Side-chain replacements in a minibinder against a Leptospiraceae STAS domain protein

The starting design was a helical minibinder of 86 residues, modelled against a STAS domain-containing protein from a Leptospiraceae bacterium. All structures and binding outcomes described here were predicted by computer, and none was measured.

Target sequence: MAFDPELSEEDVIQVEQVDKGIVARILESEVTMFSLPEIRSVLMEIVQKKPTFLILDFARSDYMDSSSIALIFKIQNEILGYQGRFCVTALKPSLKKVLGAVVREDEMAFFETVEEAMQSVTG

Starting design: SLHERNRIDLIDNNEEMLGFLKYLRGVLKERPNMEKKIAKAEILQEQVREILKIIRDPGIPKKTLGEMKAKFMKVTAETMKILQSL

Co-folded model of the target and the binder:
């Protein structure tokens, strides 16, 4: 859509278009019922645009409840439906274990940083 | 309204959580201890469903709304502990 980098006016999630993909950075230190609806709304709008890749970054989040797991899985299923690439960065190991049990490595990739994920989706 | 949309988003997210748990239970059915933990998590998310029905009431007293939000936070935190223990 717009070619310029796009920053969300929301205080909970920052969205940046990078080439044919999108980097979405969660800004909330705790992802719970108070911020999840806004994050969900933004992410659902993103996947409707069918970006070639979506990188979802949790580097600023110290805590997530179980509702965030459901959201991540929903986004994965949306992206899988149009054969896009989905990368999640800086997710705590215990959460990677839960998600890794139900998704294949070629469907959702885990990285420690956005830079590493970018190398994967551009390489 | 914006508040009603947020409550609907939470309800939809919880239904997706129940779907995720059913899927995870199927993946883990050959591991009985893990399957039992997922079944407990499902029961907790049924409680979340009931909480969200109460929160959606536009006439809910402010004190009751606060109590239900606190309970939501407690139940979803307990669910996360179960998932992290798998």
């Amino acid at each position: 859509m717009a070619f310029d980098p796009e920053l969300s006016e929301e205080d909970v999630i920052q969205v940046e278009q990078v080439d044919k993909g999108i980097v979405a950075r969660i800004l909330e230190s705790e992802v719970t019922m108070f911020s999840l609806p806004e994050i969900r709304s933004v992410l659902m709008e993103i996947v409707q645009k069918k970006p070639t890749f979506l990188i979802l970054d949790f580097a600023r989040s110290d805590y997530m409840d179980s509702s965030s797991i459901a959201l991540i899985f929903k986004i994965q299923n949306e992206i899988l439906g149009y054969q896009g690439r989905f990368c999640v960065t800086a997710l705590k190991p215990s959460l990677k274990k839960v998600l890794g049990a139900v998704v294949r490595e070629d469907e959702m990739a885990f990285f420690e940083t956005v830079e590493e994920a970018m190398q994967s989706v551009t390489g | 309204s914006l508040h009603e949309r947020n409550r609907i988003d939470l309800i939809d997210n919880n239904e997706e959580m129940l779907g995720f748990l059913k899927y995870l239970r199927g993946v883990l059915k050959e591991r009985p201890n893990m399957e039992k933990k997922i079944a407990k998590a499902e029961i907790l998310q049924e409680q979340v469903r009931e909480i969200l029905k109460i929160i959606r009431d536009p006439g809910i007293p402010k004190k009751t709304l606060g109590e239900m939000k606190a309970k939501f936070m407690k139940v979803t935190a307990e669910t996360m502990k179960i998932l992290q223990s798998l």

The binder lay against the target with its first and third helices. On helix 1, Asn6, Asp9 and Leu10 met target Pro37, Asn13 hydrogen-bonded to the backbone of target Ser67, and Glu16 formed salt bridges with target Arg40 and Lys74. Further along, Phe20 rested among target Ile69, Phe73, Val98 and Val102, with Tyr23 and Leu24 also against Val102. On helix 3, Lys69 and Met73 covered target Met33 and Phe34, while Thr76, Thr79 and Met80 lay around target Asp65 and Ser66. Each candidate was made from the best design so far, called the working design, and compared with it.

1. T76I/Q84E decreased predicted affinity. On helix 3, Thr76 had hydrogen-bonded to target Asp65 and, through a backbone bond, to Ser66; isoleucine, which has no hydroxyl, only leaned against Asp65. Glu84 stayed beside target Ser94 without the hydrogen bond that Gln84 had made. The lost polar contacts may explain the result, although the two effects could not be separated. The starting design was retained.

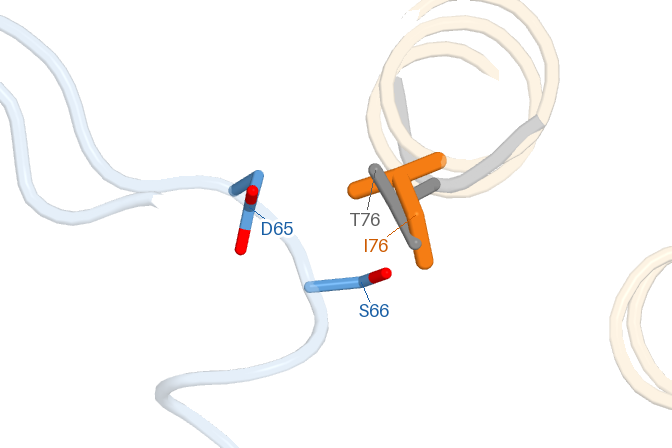
T76I beside target Asp65 and Ser66, with the old side chain in gray, the new one in orange and target residues in blue. These views use one predicted model apiece and draw its polar contacts as dashes; the description keeps to bonds found in a majority of the models.

2. With G19S/Q84E, predicted binding was stronger. Position 19, on helix 1, had no consistent contact with the target as glycine or serine. Glu84 again touched target Ser94 without a hydrogen bond, and binder Glu16 lost its salt bridge to target Arg40. These contacts did not explain the gain. Serine generally suits a helix better than glycine, but neither replacement was tested alone. This candidate became the working design.

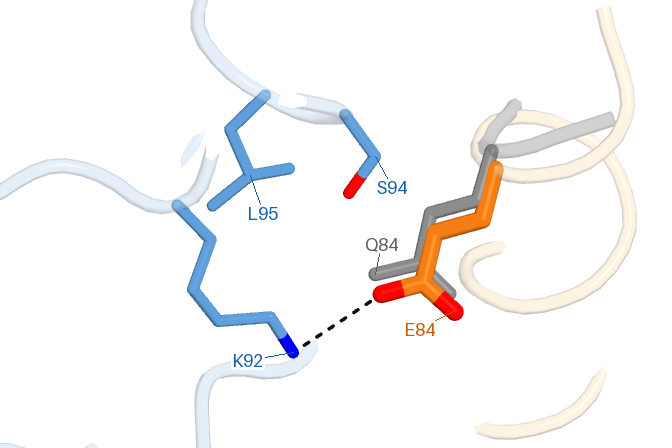
Q84E with target Lys92, Ser94 and Leu95.

3. L24Q was expected to be a much weaker binder. Glutamine still reached target Val102 from helix 1, as leucine had, but brought a polar amide to a hydrocarbon surface. Binder Phe20 also lost target Val98, and binder Leu86 its backbone hydrogen bond to target Lys97. Despite a restored salt bridge from binder Glu16 to target Arg40, the likely effect was a poorer hydrophobic patch. Leu24 was kept.

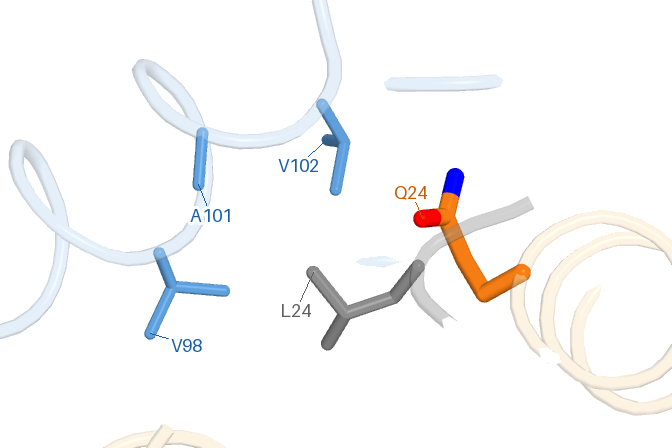
L24Q with target Val98, Ala101 and Val102.

4. D12N/T76I was disfavored by the calculation. Position 12, on helix 1, only grazed target Arg40 as either residue. Ile76 again gave up the hydrogen bonds to target Asp65 and Ser66. Binder Asp9 and Glu16 gained salt bridges to Arg40, while Glu16 lost the one to target Lys74. Suspicion fell on Ile76, which appeared to gain no new contact in return in this arrangement. Neither replacement was carried forward.

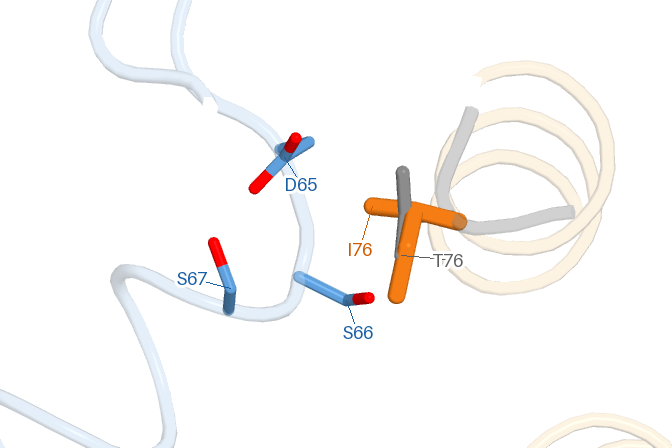
T76I with target Asp65, Ser66 and Ser67.

5. Predicted affinity decreased with V27D. Val27, late in helix 1, had lightly touched target Ala101 and Val102, whereas aspartate kept only a marginal contact with Ala101. Binder Met80 also lost target Ile69. A carboxylate is costly to shield from water and probably suited this nonpolar edge poorly, so the working design kept valine.

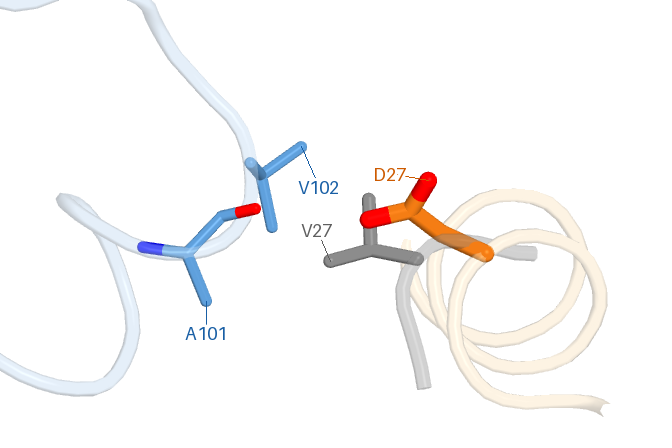
V27D with target Ala101 and Val102.

6. For N13I/M80H, predicted binding was much weaker. Asn13 had hydrogen-bonded to target Arg40 and to the backbone of Ser67 and Leu71; isoleucine could offer only nonpolar contact, with Leu36, Pro37 and Arg40. Met80 had lain against target Asp65, Ile69 and Leu95, while histidine moved toward Tyr63 and bonded to the backbone of Met64 and Ser66. Either the loss of the amide's bonds or the ring's fit could have been responsible, and both replacements were discarded.

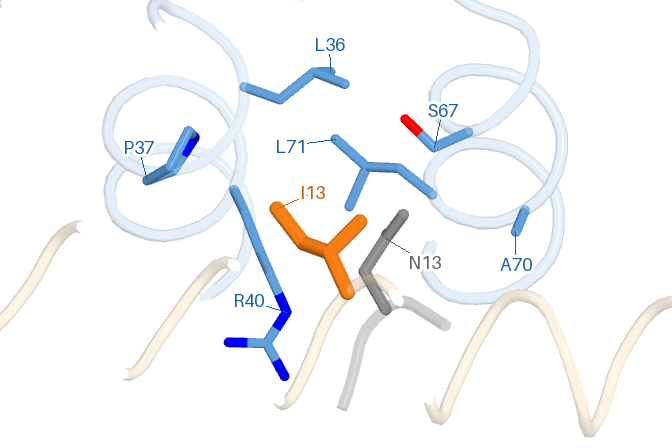
N13I among target Leu36, Pro37, Arg40, Ser67, Ala70 and Leu71.

7. D12N alone increased predicted affinity. Asparagine, like aspartate, scarcely reached target Arg40. However, binder Glu16 switched its salt bridge from target Lys74 to Arg40, and binder Leu83 gained contact with target Val98. Removing a neighboring negative charge may have helped Glu16 pair with Arg40 in this setting. The result also identified T76I as the unfavorable part of candidate 4. Asn12 entered the working design.

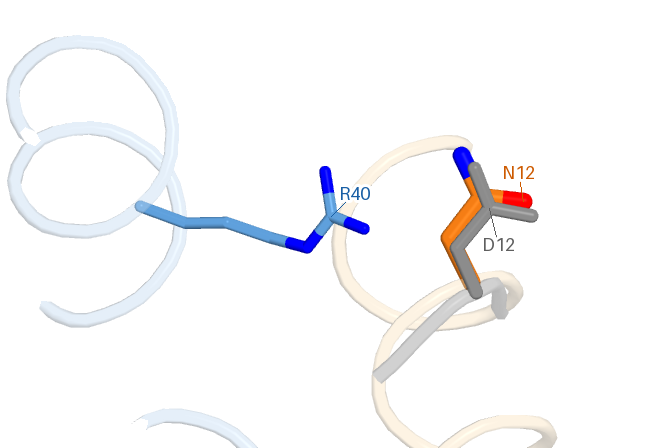
D12N near target Arg40.

8. A77R/E84N was strongly disfavored by the calculation. On helix 3, Ala77 had brushed target Tyr63 and Asp65, and the much larger arginine only brushed Tyr63, forming no salt bridge. Glu84 was by now hydrogen-bonded to target Ser94; asparagine kept that bond but made less close contact. Binder Asn13 lost contact with target Ser67, and binder Leu83 with target Val98. These changes did not clearly account for so large a drop, and the working design stood.

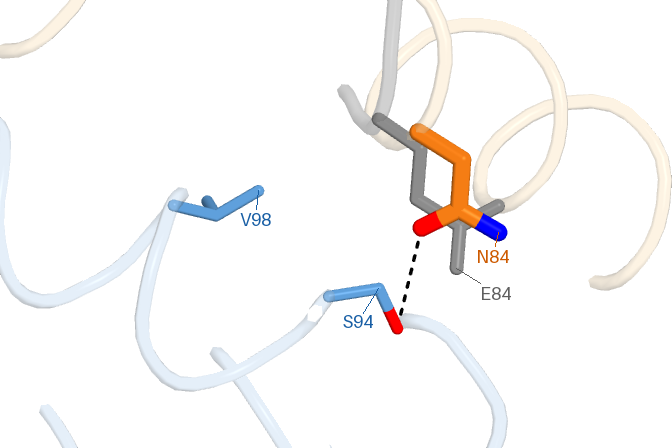
E84N with target Ser94 and Val98.

9. R25H/T76I was expected to be a stronger binder. Position 25, on helix 1, had no lasting target contact before or after, but the binder settled into a different position. Ile76 now lay against target Met33, Asp65 and Ser67 and preserved the backbone hydrogen bond to Ser66. Binder Asn12, Asn13 and Glu16 gained contacts with target Arg40, while Asn6 and Leu10 left target Pro37. Isoleucine thus seemed suitable once it could reach Met33, unlike in candidates 1 and 4, although its contribution could not be separated from that of His25. Both were carried forward.

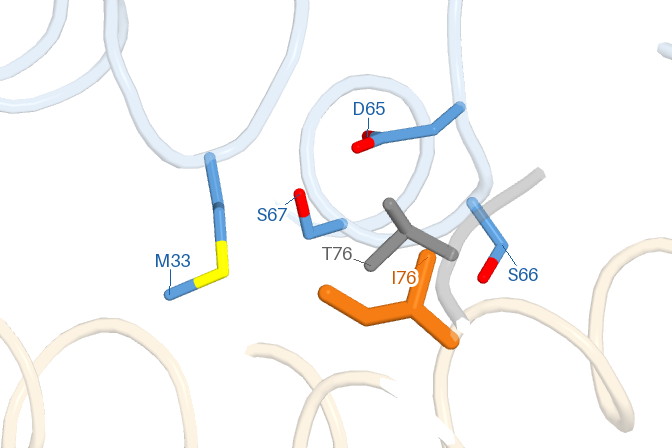
T76I with target Met33, Asp65, Ser66 and Ser67.

10. N12D/M80Q left predicted affinity essentially unchanged. Asp12 rested against target Arg40 as asparagine had. Gln80 gave up methionine's contacts with target Ile69 and Val98 but hydrogen-bonded to the backbone of Met64 and Ser66. The polar bonds may have offset the lost hydrophobic contact, suggesting that polarity at position 80 was not by itself the problem in candidate 6. The working design was retained.

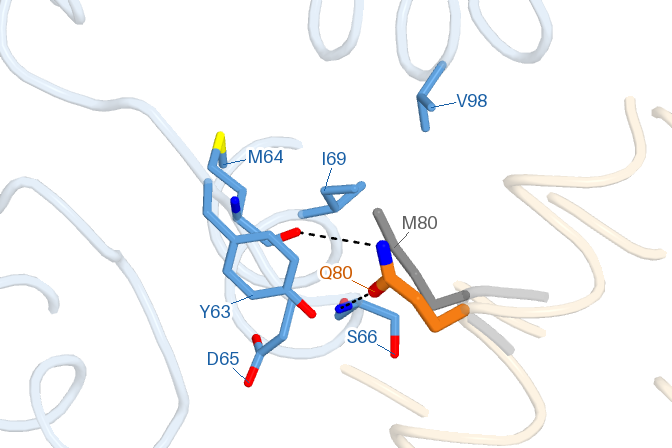
M80Q among target Tyr63, Met64, Asp65, Ser66, Ile69 and Val98.

11. K69I made no appreciable difference to predicted binding. Binder Lys69, on helix 3, had lain against target Met33, which the shorter, branched isoleucine hardly reached. Binder Tyr23 also lost its hydrogen bond to target Glu107. Added hydrophobicity apparently brought little without the length to make contact, and lysine was kept.

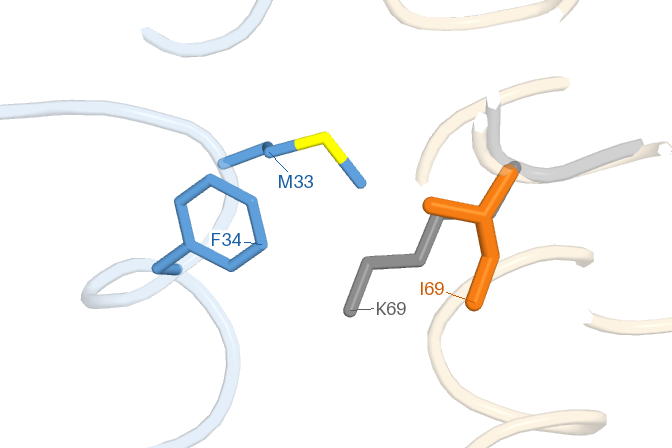
K69I near target Met33 and Phe34.

12. L83I was neither favored nor disfavored by the calculation. Near the end of helix 3, leucine had contacted target Ile69, Val98 and Val102, and isoleucine kept the valines. Binder Phe20 gained contact with Val102 as binder Tyr23 lost it. This hydrophobic patch seemed to accommodate either isomer through small rearrangements. Leu83 remained.

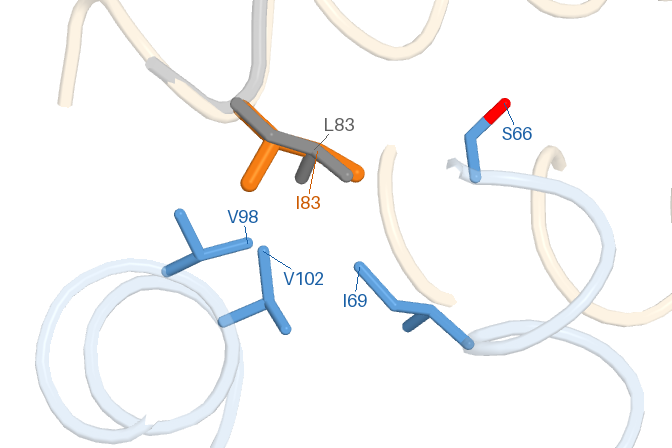
L83I with target Ser66, Ile69, Val98 and Val102.

13. With I76M/E84Q, predicted affinity decreased sharply. Met76 kept contact with target Asp65 and Ser67 and the backbone bond to Ser66, but lost Met33. Gln84 hydrogen-bonded to target Ser94, whereas Glu84 had only skimmed Val98. The binder moved, regaining early helix 1 contacts seen in the starting design, while its Asn13 and Glu16 lost contacts with target Arg40. Leaving the newer arrangement probably mattered, but neither replacement could be singled out, and both were dropped.

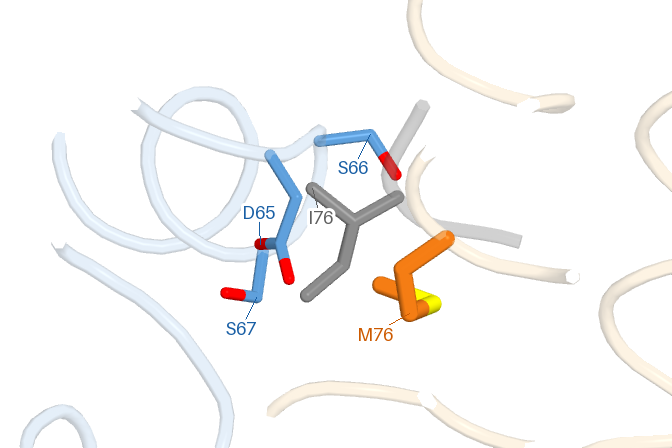
I76M with target Asp65, Ser66 and Ser67, the old binder being superimposed on the new pose.

14. M17Q/E30D was expected to be a far weaker binder. On helix 1, Gln17 kept methionine's contacts with target Ser66 and Ser67, adding a hydrogen bond to Ser66 and contact with Ala70. Glu30 had formed a salt bridge with target Arg104, but the shorter aspartate made no regular contact. Binder Asn12 and Asn13 also lost contacts with target Arg40. The broken salt bridge and the burial of a polar amide were both plausible causes. The working design stood.

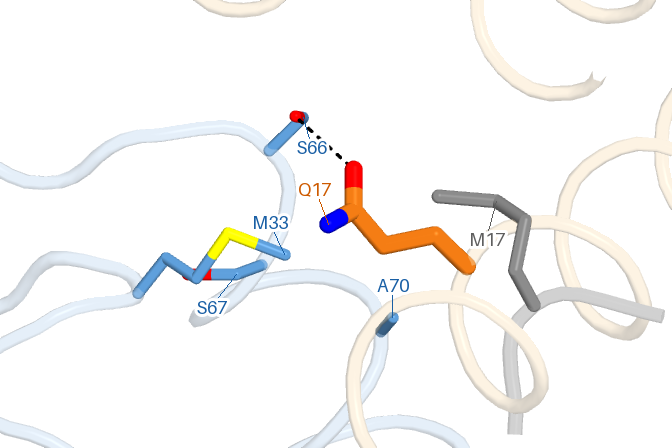
M17Q with target Met33, Ser66, Ser67 and Ala70.

15. Predicted binding was much weaker with V27E. Valine had sat just within reach of target Val102 and Arg104; glutamate engaged neither, despite the arginine's opposite charge. The binder was displaced, and its Asn12, Asn13 and Glu16 lost contacts with target Arg40. Together with V27D, this suggested that an acid was poorly tolerated here, even though valine itself touched little. Val27 was kept.

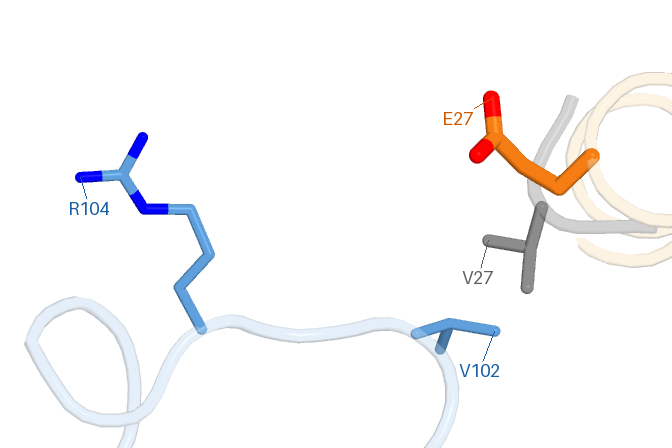
V27E near target Val102 and Arg104.

16. D9N/N12D gave about the same predicted affinity. Asn9 contacted target Pro37 and Asp12 contacted target Arg40, just as their predecessors had. Moving the negative charge one turn along helix 1 created no salt bridge. As in candidate 10, position 12 appeared to accept either acid or amide in this arrangement. The working design was unchanged.

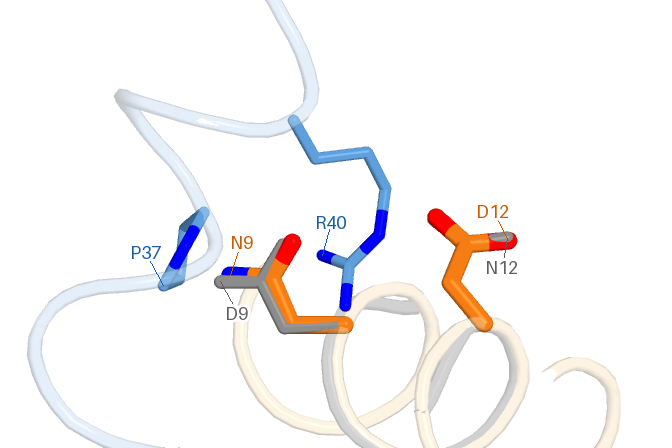
D9N/N12D with target Pro37 and Arg40.

The best design overall was candidate 9, which carried D12N/G19S/R25H/T76I/Q84E. Its predicted binding was much stronger than that of the starting design, and its interface was modelled with confidence.

Final design: SLHERNRIDLINNNEEMLSFLKYLHGVLKERPNMEKKIAKAEILQEQVREILKIIRDPGIPKKTLGEMKAKFMKVIAETMKILESL

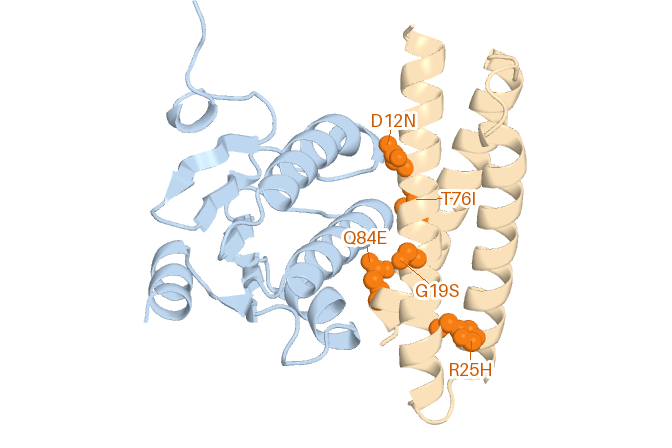
The final complex, with the target in pale blue, the binder in pale orange and the side chains that differ from the start as orange spheres.

For this target, the predictions favored hydrophobic coverage flanked by polar anchors. Binder Phe20, Tyr23, Met80 and Leu83 covered the patch formed by target Ile69, Phe73, Val98 and Val102. Position 83 accepted leucine or isoleucine, and position 80 appeared to tolerate a glutamine bonded to the target backbone. At the edge of the patch, nonpolar Leu24 and Val27 were preferred: glutamine at 24 and either acid at 27 were the clearest replacements to avoid.

On one flank, the favored arrangement gathered binder Asn12, a hydrogen-bonding Asn13 and an acidic Glu16 around target Arg40. On the other, the long Glu30 side chain reached target Arg104, and Tyr23 bonded to target Glu107. Between the flanks, binder Met17 lay over target Ser66 and Ser67, while binder Met73 covered target Met33 and Phe34. Isoleucine at 76 was favored only alongside His25, where it reached Met33 and kept the backbone bond to Ser66. The calculation also disfavored candidates that removed the amide at 13, shortened the acid at 30 or put arginine at 77, although each of these came with a second replacement.